Antibody recognition of a Mammaliicoccus VRR-NUC domain-containing protein

The binder, an antibody Fv, covered a largely helical surface of this Mammaliicoccus protein, where lysines lay among aromatic and aliphatic side chains. All structures and binding outcomes here were predicted by computation, and none was measured.

Target: MAGPEKKVELAIIKWLESYNGKDGPPYHTVVYKIHGGSQFQKSGIPDILCSYFGHFVAIEVKRPDGKGELSTNQIINLIKINMSGGIGIVAKSLDEVKQRLSEHGIYKPNPETYASRSTQRITEEHINGFRDI

Starting Fv: VH: EVQLQESGPSLVKPSQTLSLTCSVTGDSVTSDDWSWIRKFPGNKLEYMGYIRDNGYIYYHPSLKSRISITRDTSKNQYYLQLNSVTTEDTATYYCARGDLEYWGQGTSVTVSS VL: DIVLTQSPATLSVTPGDSVSLSCRASQSVEFFLHWYQQKSHESPRLLIKYADDRESGIPSRFSGSGSGTDFTLSINSVETEDFGMYFCQQDDDLPYTFGGGTKLEIK

A model of the two together, with the target as the first chain:
């Protein structure tokens, strides 16, 4: 049985991914779970990193009972994320994630405007060449 | 305390549009996910769809061609519209918040000639 | 669609009995399985979320267990106020679905 923090993490991931098509596009979010334990990993990386409707969102999950504390590195990383125009969130529940995102007023980007921000794209030719490997 | 109340007609004729309102108090309609669920005669529950904090909408695939969920943030309400109803749409309709921890009292809708 | 099969359909008991209600999923829903009570003329009430997390204000005689495909709601020493319908619900995958219900009735 998963522990309390793990259940919150999975609920958040499932909720974020439910914006996407069931077996493919559209992709409104891209969600990465950060697993600890590697000596090569930077310290204090938030538990969940997400592209959320074109915005960088990073979520540090705390125990539902509120007993966990943020490390200095976690705090610094969240500050850097916020200062760079990302959205750093600390949450002990899915409801807190929903509330923090609603406070930022994040809505679907205009498809035409979003596409014009890209300076490099994976072309169809690029993807087809990869498939031949 | 979060409270939800459904309102709308109790009788709708076949081929017409069913329109229901959920009035929300104690919370903002933009702070969580807001759902519609219906319960058919015989105790079968169906999750119909939701509207999320950022306005993103999900519809059950079997209803997608005739369902609409919208909201009015100034009135703190959200709405269900179901087009081209048949007697098979006779059910009790509920609005609900988030992870379905808060439910309205339900409104009984009969589709009959 | 994920089908949730609840058994038994009806469970007749005397107050004070302990009972278990079953919910089986047609595929794994991990722990994204929730239990609701619905009494006559009332709306559903959340009892247990995420398989085994009792909702605030729910009496301790209610408990949930299981993961994956097999889930159980247990009521230790049934009280007269517990009679009614019980539903399981999954939100692991869209469309979200409910079980057919178990009616808990007085013997």
């Amino acid at each position: 049985m998963a522990g309390p923090e793990k259940k919150v993490e999975l609920a958040i991931i499932k909720w974020l991914e439910s914006y996407n098509g069931k077996d493919g596009p559209p992709y409104h979010t891209v969600v990465y779970k950060i697993h600890g334990g590697s000596q090569f990993q930077k310290s204090g990386i938030p538990d969940i990193l997400c592209s959320y409707f074109g915005h960088f969102v990073a979520i540090e999950v705390k125990r539902p009972d509120g007993k966990g504390e943020l490390s200095t590195n976690q705090i610094i990383n969240l500050i850097k994320i916020n200062m760079s125009g990302g959205i750093g969130i600390v949450a002990k529940s899915l409801d807190e994630v929903k509330q923090r995102l609603s406070e930022h007023g994040i809505y679907k980007p205009n498809p035409e405007t979003y596409a014009s921000r890209s300076t490099q794209r994976i072309t169809e030719e690029h993807i087809n060449g990869f498939r031949d490997i | 305390e979060v409270q939800l109340q459904e309102s709308g007609p109790s009788l709708v004729k076949p081929s017409q549009t069913l329109s229901l309102t959920c009035s929300v108090t104690g919370d903002s309609v933009t702070s969580d996910d807001w759902s519609w669920i219906r319960k058919f005669p015989g105790n079968k529950l169906e999750y119909m769809g939701y509207i999320r904090d950022n306005g993103y909408i999900y519809y059950h695939p079997s209803l997608k061609s005739r369902i609409s969920i919208t909201r009015d943030t100034s009135k703190n309400q959200y709405y269900l519209q179901l087009n081209s109803v048949t007697t098979e749409d006779t059910a009790t309709y509920y609005c609900a918040r988030g992870d379905l921890e808060y439910w309205g009292q339900g409104t009984s809708v009969t589709v009959s000639s | 669609d994920i089908v949730l099969t609840q058994s038994p359909a009806t469970l007749s008991v005397t107050p004070g009995d302990s009972v278990s209600l079953s919910c089986r999923a047609s595929q794994s829903v991990e722990f994204f399985l929730h239990w609701y009570q619905q009494k006559s003329h009332e709306s559903p009430r959340l009892l247990i979320k995420y398989a085994d997390d009792r909702e605030s204000g729910i009496p301790s005689r209610f408990s949930g267990s299981g993961s994956g495909t097999d889930f159980t709601l247990s009521i230790n020493s049934v009280e007269t106020e517990d009679f009614g319908m019980y539903f399981c619900q999954q939100d692991d995958d869209l469309p979200y679905t409910f079980g057919g219900g178990t009616k808990l009735e007085i013997k």

Numbering is sequential along each chain, not by an antibody scheme. Binder residues are marked VH or VL; unmarked residues are the target's. Each mutant was made from the incumbent, the best design so far.

1. VL p.Phe32Ala + p.Tyr96Phe altered a ring lying against Leu10, Ala11 and Lys14, and another that grazed Ser18. The mutant was predicted to rank far below the incumbent. No reliable pose emerged; lost nonpolar bulk was a plausible cause, though the missing hydroxyl could not be excluded.

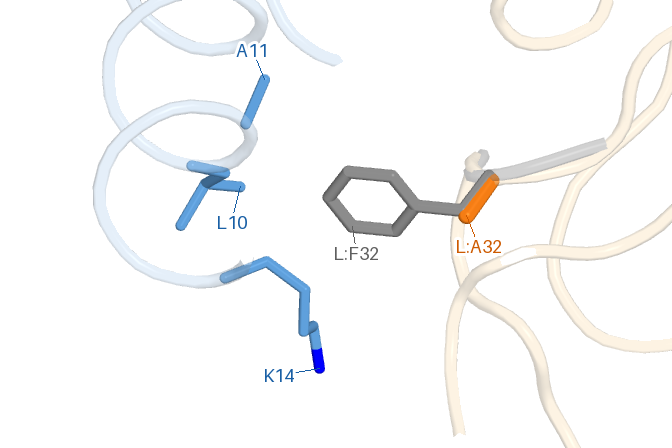
VL p.Phe32Ala overlaid on the earlier pose near Leu10, Ala11 and Lys14, with the old side chain gray, the new orange and target residues blue. Only one of the repeated predictions is pictured each time, with dashes for its possible hydrogen bonds; some don't hold up in repeat predictions, and the text doesn't count them.

2. VL p.Phe32Leu + p.Asp93Trp changed the same ring over Leu10, plus an aspartate salt-bridged to Lys22. The modelled hold on the target was much looser. Docking was uncertain, perhaps because tryptophan could not supply the charge that Lys22 had paired with.

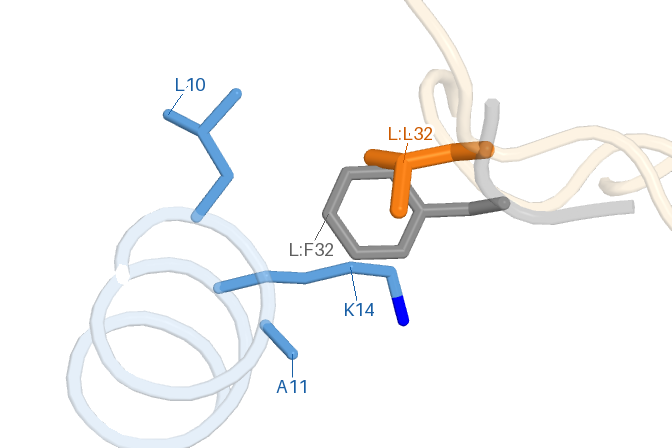
VL p.Phe32Leu beside Leu10, Ala11 and Lys14.

3. VH p.Asp99Tyr + VL p.Asp92Asn + VL p.Leu94Phe replaced, respectively, a salt-bridge partner of Lys98 near Asp95, a partner of Lys14, and a residue whose backbone hydrogen-bonded to Lys22. Computed association deteriorated sharply. The complex had no dependable geometry, possibly because two ion pairs were removed together.

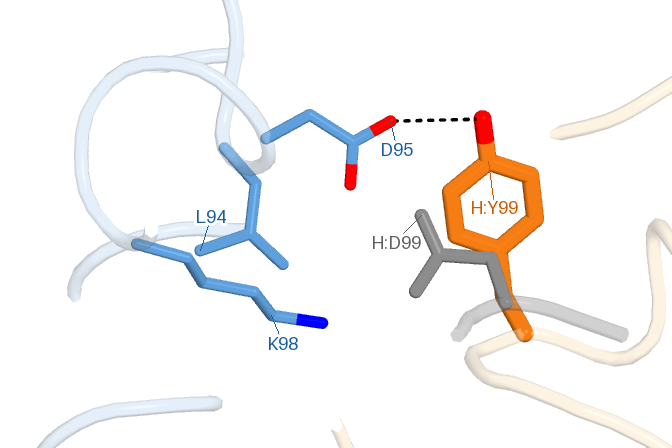
VH p.Asp99Tyr beside Leu94, Asp95 and Lys98.

4. VL p.Tyr50Gln + p.Asp93Trp replaced a tyrosine that rested on Ala11 and bonded through its backbone to Lys7, along with the aspartate facing Lys22. The target was predicted to be engaged far worse than by the incumbent. The pose was unresolved, and either the lost ring or the lost charge could have been responsible.

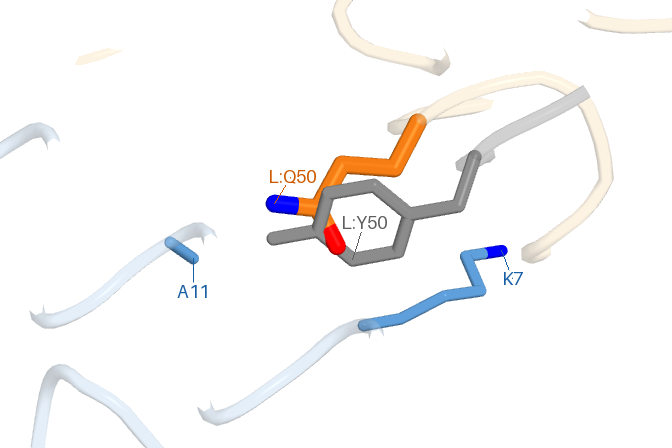
VL p.Tyr50Gln beside Lys7 and Ala11.

5. VH p.Asn54Leu + VH p.Tyr56Phe + VL p.Phe31Leu altered hydrogen-bond partners of Tyr52 and the Tyr19 backbone, and a ring against Ala2, Lys7 and Leu10. The expectation was greatly weakened binding. No trustworthy arrangement was found. Both VH replacements lacked polar side-chain groups, which may have mattered even on this aromatic patch.

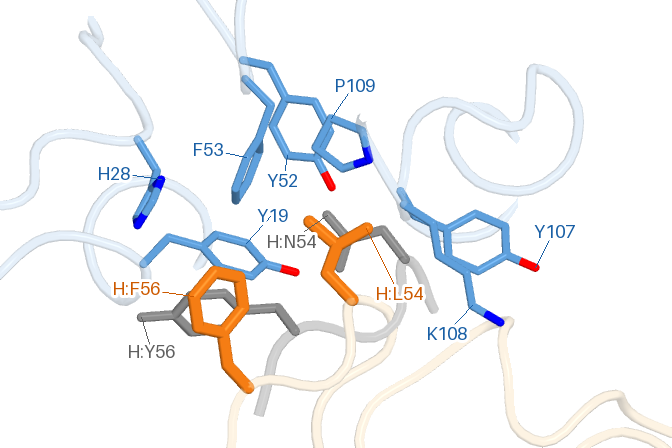
VH p.Asn54Leu + p.Tyr56Phe among Tyr19, His28, Tyr52, Phe53 and Tyr107.

6. VL p.Phe31Gln + p.Phe32Leu replaced both rings flanking Leu10. Predicted affinity stayed about the same, and the incumbent remained. VL Gln31 only brushed Lys6, Lys7 and Leu10, while VL Leu32 still covered Leu10 and Lys14. VH contacts rearranged, with VH Asp53 replacing VH Asp32 as a partner of Lys98, which may have compensated. Neither ring appeared indispensable.

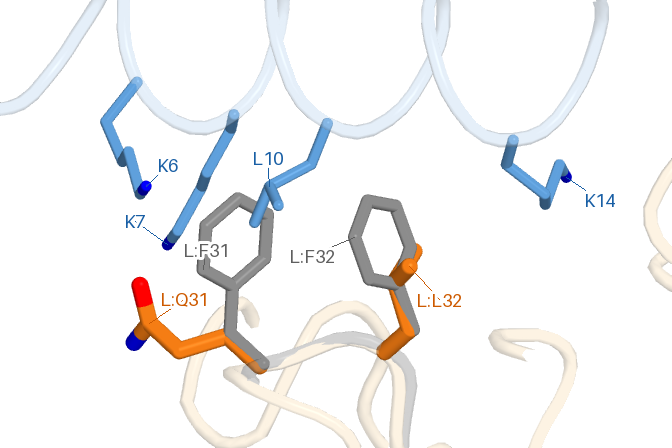
VL p.Phe31Gln + p.Phe32Leu near Lys6, Lys7, Leu10 and Lys14, with the old binder overlaid on the new pose.

7. VH p.Asp53Asn + p.Glu101Phe removed one acid resting on Ser102 and another close to the like-charged Asp95. The mutant was predicted to rank alongside the incumbent, which was kept. VH Asn53 hydrogen-bonded to Tyr19, VH Phe101 found no lasting contact, and VL Leu94 lost its bond to Lys22. Gains and losses may have cancelled.

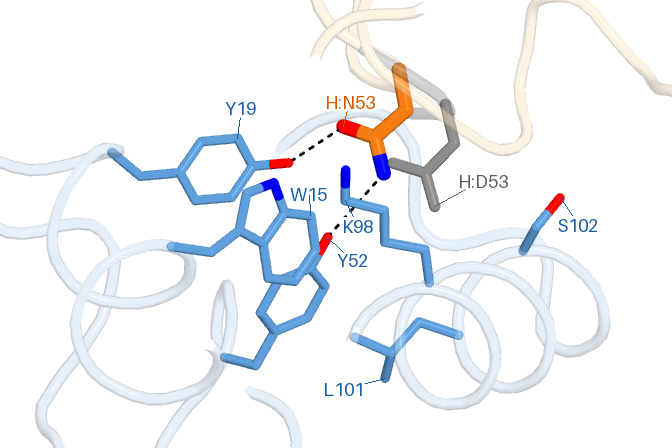
VH p.Asp53Asn among Trp15, Tyr19, Tyr52, Lys98 and Ser102.

8. VH p.Gly98Ser + VL p.Pro95Val changed a glycine that skimmed Lys98 and a proline with no persistent target contact. The computed grip was far looser, without a credible pose. Contacts did not explain this, although glycine and proline often set loop shape.

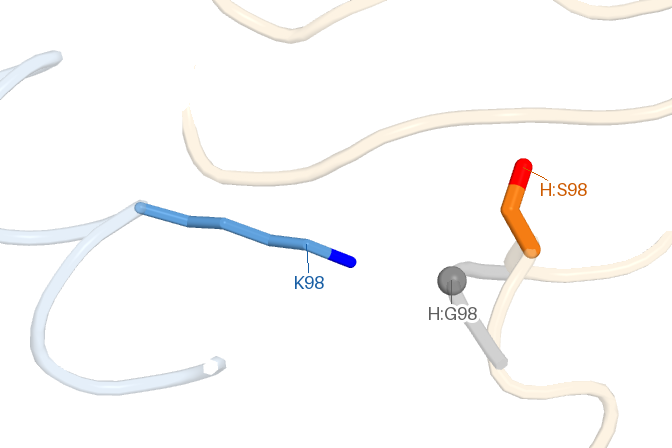
VH p.Gly98Ser overlaid on the earlier pose near Lys98.

9. VH p.Arg52Ser + VH p.Asn54Thr + VL p.Asp91Arg replaced an arginine spanning Trp15, Ser18 and Tyr19, the asparagine bonded to Tyr52, and an aspartate at the edge of Lys14. Modelled association deteriorated greatly. Placement was uncertain; serine probably lacked the necessary reach, and the new arginine may have repelled Lys14.

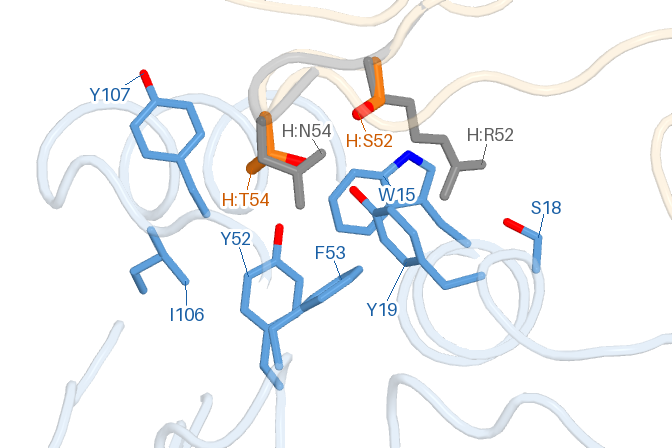
VH p.Arg52Ser + p.Asn54Thr overlaid on the earlier pose near Trp15, Ser18, Tyr19 and Tyr52.

10. VL p.Phe32Leu + p.Asp93Ile again changed the ring over Leu10 and the partner of Lys22. Predicted engagement was far worse than the incumbent's, with no settled pose. Because VL Leu32 had been tolerated in mutant 6, suspicion fell on losing VL Asp93, although that change was never tested alone.

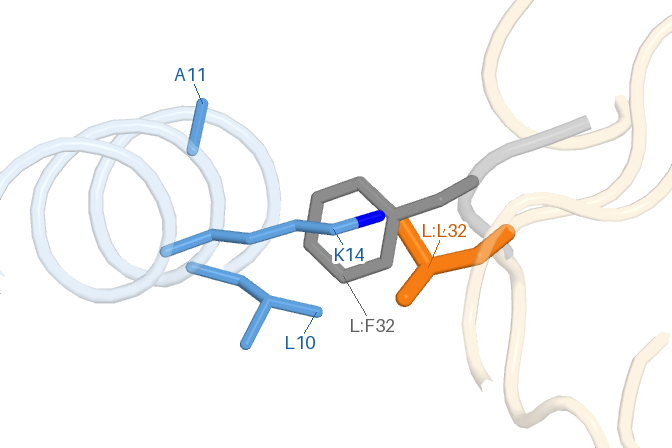
VL p.Phe32Leu beside Leu10, Ala11 and Lys14.

11. VH p.Glu101Arg + VL p.Phe31Val reversed a charge near Asp95 and shrank the ring against Ala2, Lys7 and Leu10. Binding was expected to weaken greatly, and no convincing complex formed. Both positions had accepted other replacements, so the original contacts offered no clear explanation.

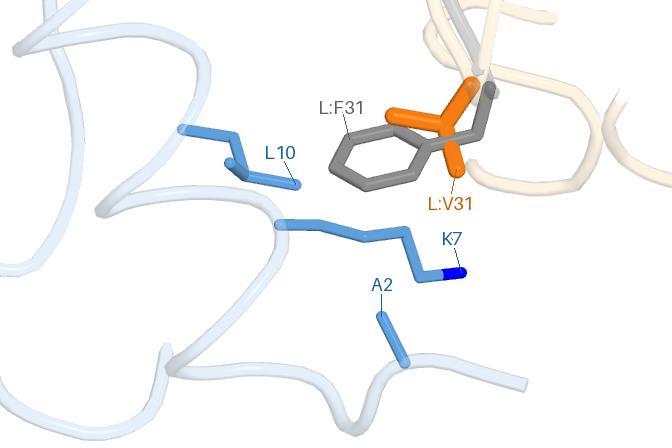
VL p.Phe31Val beside Ala2, Lys7 and Leu10.

12. VH p.Asp32Ser + p.Arg52Lys replaced an acid paired with Lys98 but close to Asp95, and the arginine across Trp15, Ser18 and Tyr19. Predicted affinity rose, and this mutant became the incumbent. VH Ser32 made no steady contact, while VH Lys52 kept the Ser18 hydrogen bond and lay against Tyr19. VH Asp53 gained Tyr19 and Lys108 as partners, whereas VH Asp33 lost its bonds to Trp15 and Lys98. Reduced repulsion from Asp95 or the rearrangement could have helped.

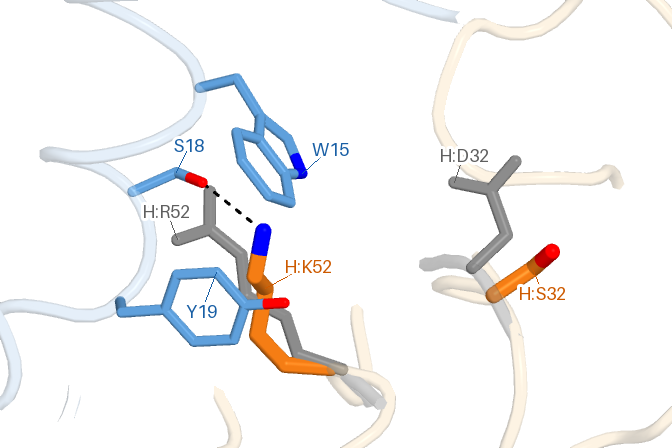
VH p.Asp32Ser + p.Arg52Lys, with Trp15, Ser18 and Tyr19 drawn and the old binder overlaid on the new pose.

13. VH p.Ser32Asn + p.Asp53Pro + p.Asp99Glu changed the aspartate bound to Tyr19 and Lys108, and two residues then lacking stable contacts. The mutant was predicted to rank above the incumbent and replaced it. VH Asn32 hydrogen-bonded to both Asp95 and Lys98, as a neutral amide can by donating and accepting. VH Pro53 lay on Trp15, and the longer VH Glu99 reached Leu94 and Lys98, albeit near Asp95. VH Asp33 regained its bonds and VH Ser31 bonded to Gln99, while contacts with Pro26, Lys108 and Pro109 disappeared. The gain probably reflected a better fit around Trp15 and Lys98, but no single mutation could be credited.

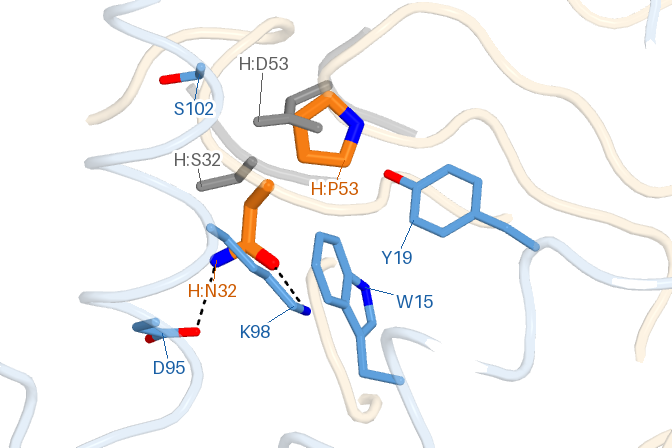
VH p.Ser32Asn + p.Asp53Pro near Trp15, Tyr19, Asp95 and Lys98, with the old binder overlaid on the new pose.

14. VH p.Ser31Asp + p.Asn32Asp + p.Asn54Tyr replaced the hydrogen-bond partners of Gln99, of Asp95 and Lys98, and of Tyr52. The modelled hold was much looser. VH Asp31 merely skirted Lys98 and Ser102. VH Asp32 paired with Lys98 but faced Asp95, and VH Asp33 lost its salt bridge. VH Tyr54 spread across Tyr19, Tyr52, Phe53, Ile106 and Lys108, yet this apparently failed to offset crowded negative charge and lost hydrogen bonds.

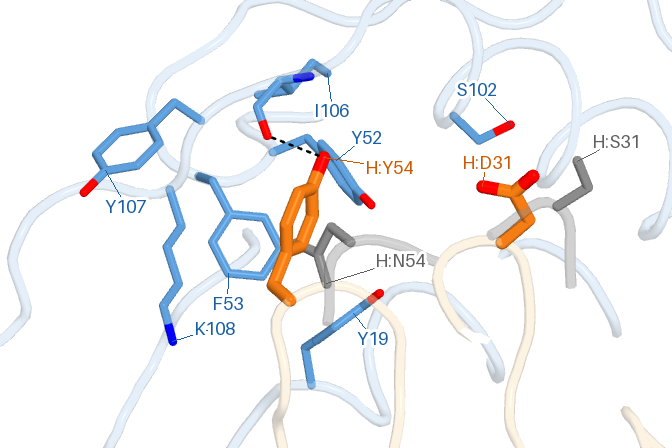
VH p.Ser31Asp + p.Asn54Tyr among Tyr19, Tyr52, Phe53, Ser102 and Lys108.

15. VL p.Asp52Asn + p.Pro95Ser changed an aspartate that touched Met1 and paired with Lys7, and a proline now grazing Lys22. Predicted association deteriorated severely, leaving no reliable pose. The lost ion pair may have contributed, but both mutants lacking VL Pro95 had fared poorly, suggesting a structural role.

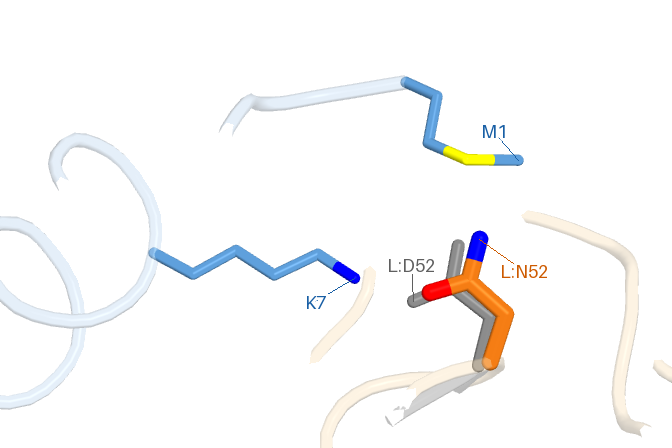
VL p.Asp52Asn overlaid on the earlier pose near Met1 and Lys7.

16. VH p.Arg97Lys + VH p.Glu99Arg + VL p.Tyr50Asp replaced the salt-bridge partners of Asp95 and Lys98, and the ring on Ala11. Computed engagement was about as good as that of the incumbent, which stayed. VH Lys97 made no lasting contact, VH Arg99 retained only Leu94, and VH Ser31 released Gln99. VL Asp50 lay against Lys7 and kept the backbone bond. More favorable charge near Asp95 and Lys7 may have balanced the losses.

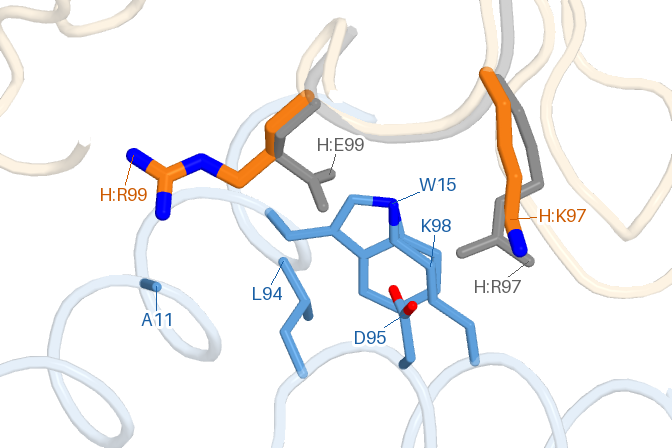
VH p.Arg97Lys + p.Glu99Arg near Trp15, Leu94, Asp95 and Lys98.

The best design was mutant 13, carrying VH p.Asp32Asn + p.Arg52Lys + p.Asp53Pro + p.Asp99Glu relative to the start. It was predicted to bind far better than the starting Fv, with a confidently modelled interface.

Final Fv: VH: EVQLQESGPSLVKPSQTLSLTCSVTGDSVTSNDWSWIRKFPGNKLEYMGYIKPNGYIYYHPSLKSRISITRDTSKNQYYLQLNSVTTEDTATYYCARGELEYWGQGTSVTVSS VL: DIVLTQSPATLSVTPGDSVSLSCRASQSVEFFLHWYQQKSHESPRLLIKYADDRESGIPSRFSGSGSGTDFTLSINSVETEDFGMYFCQQDDDLPYTFGGGTKLEIK

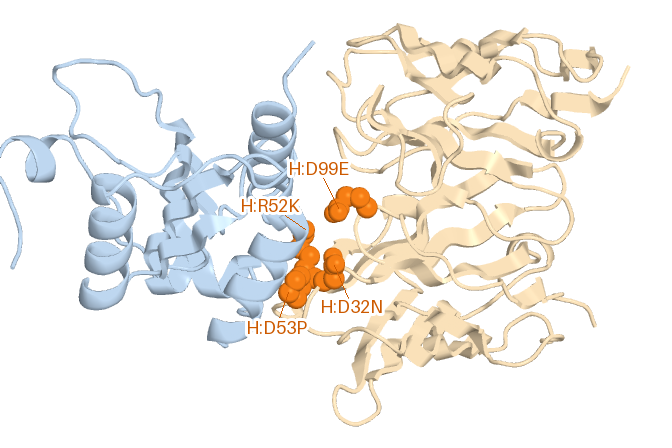
The final complex, with the target pale blue, the binder pale orange and side chains differing from the start as orange spheres.

The predictions favored acids facing the target's lysines: VL Asp52 and Asp53 at Lys7, VL Asp92 at Lys14, VL Asp93 at Lys22, and VH Asp33 and Glu99 at Lys98. Between Asp95 and Lys98, they favored a neutral amide at VH 32. The aromatic patch was served by a long basic side chain at VH 52, proline at VH 53, and hydrogen-bonding VH Asn54 and Tyr56. Leu10 accepted phenylalanine or, in one combination, leucine at VL 32. Since mutations always came in groups, the cautions remained inferences: avoid crowding acids near Asp95, putting hydrophobic residues at VL 93, or replacing VH Asn54 or VL Pro95.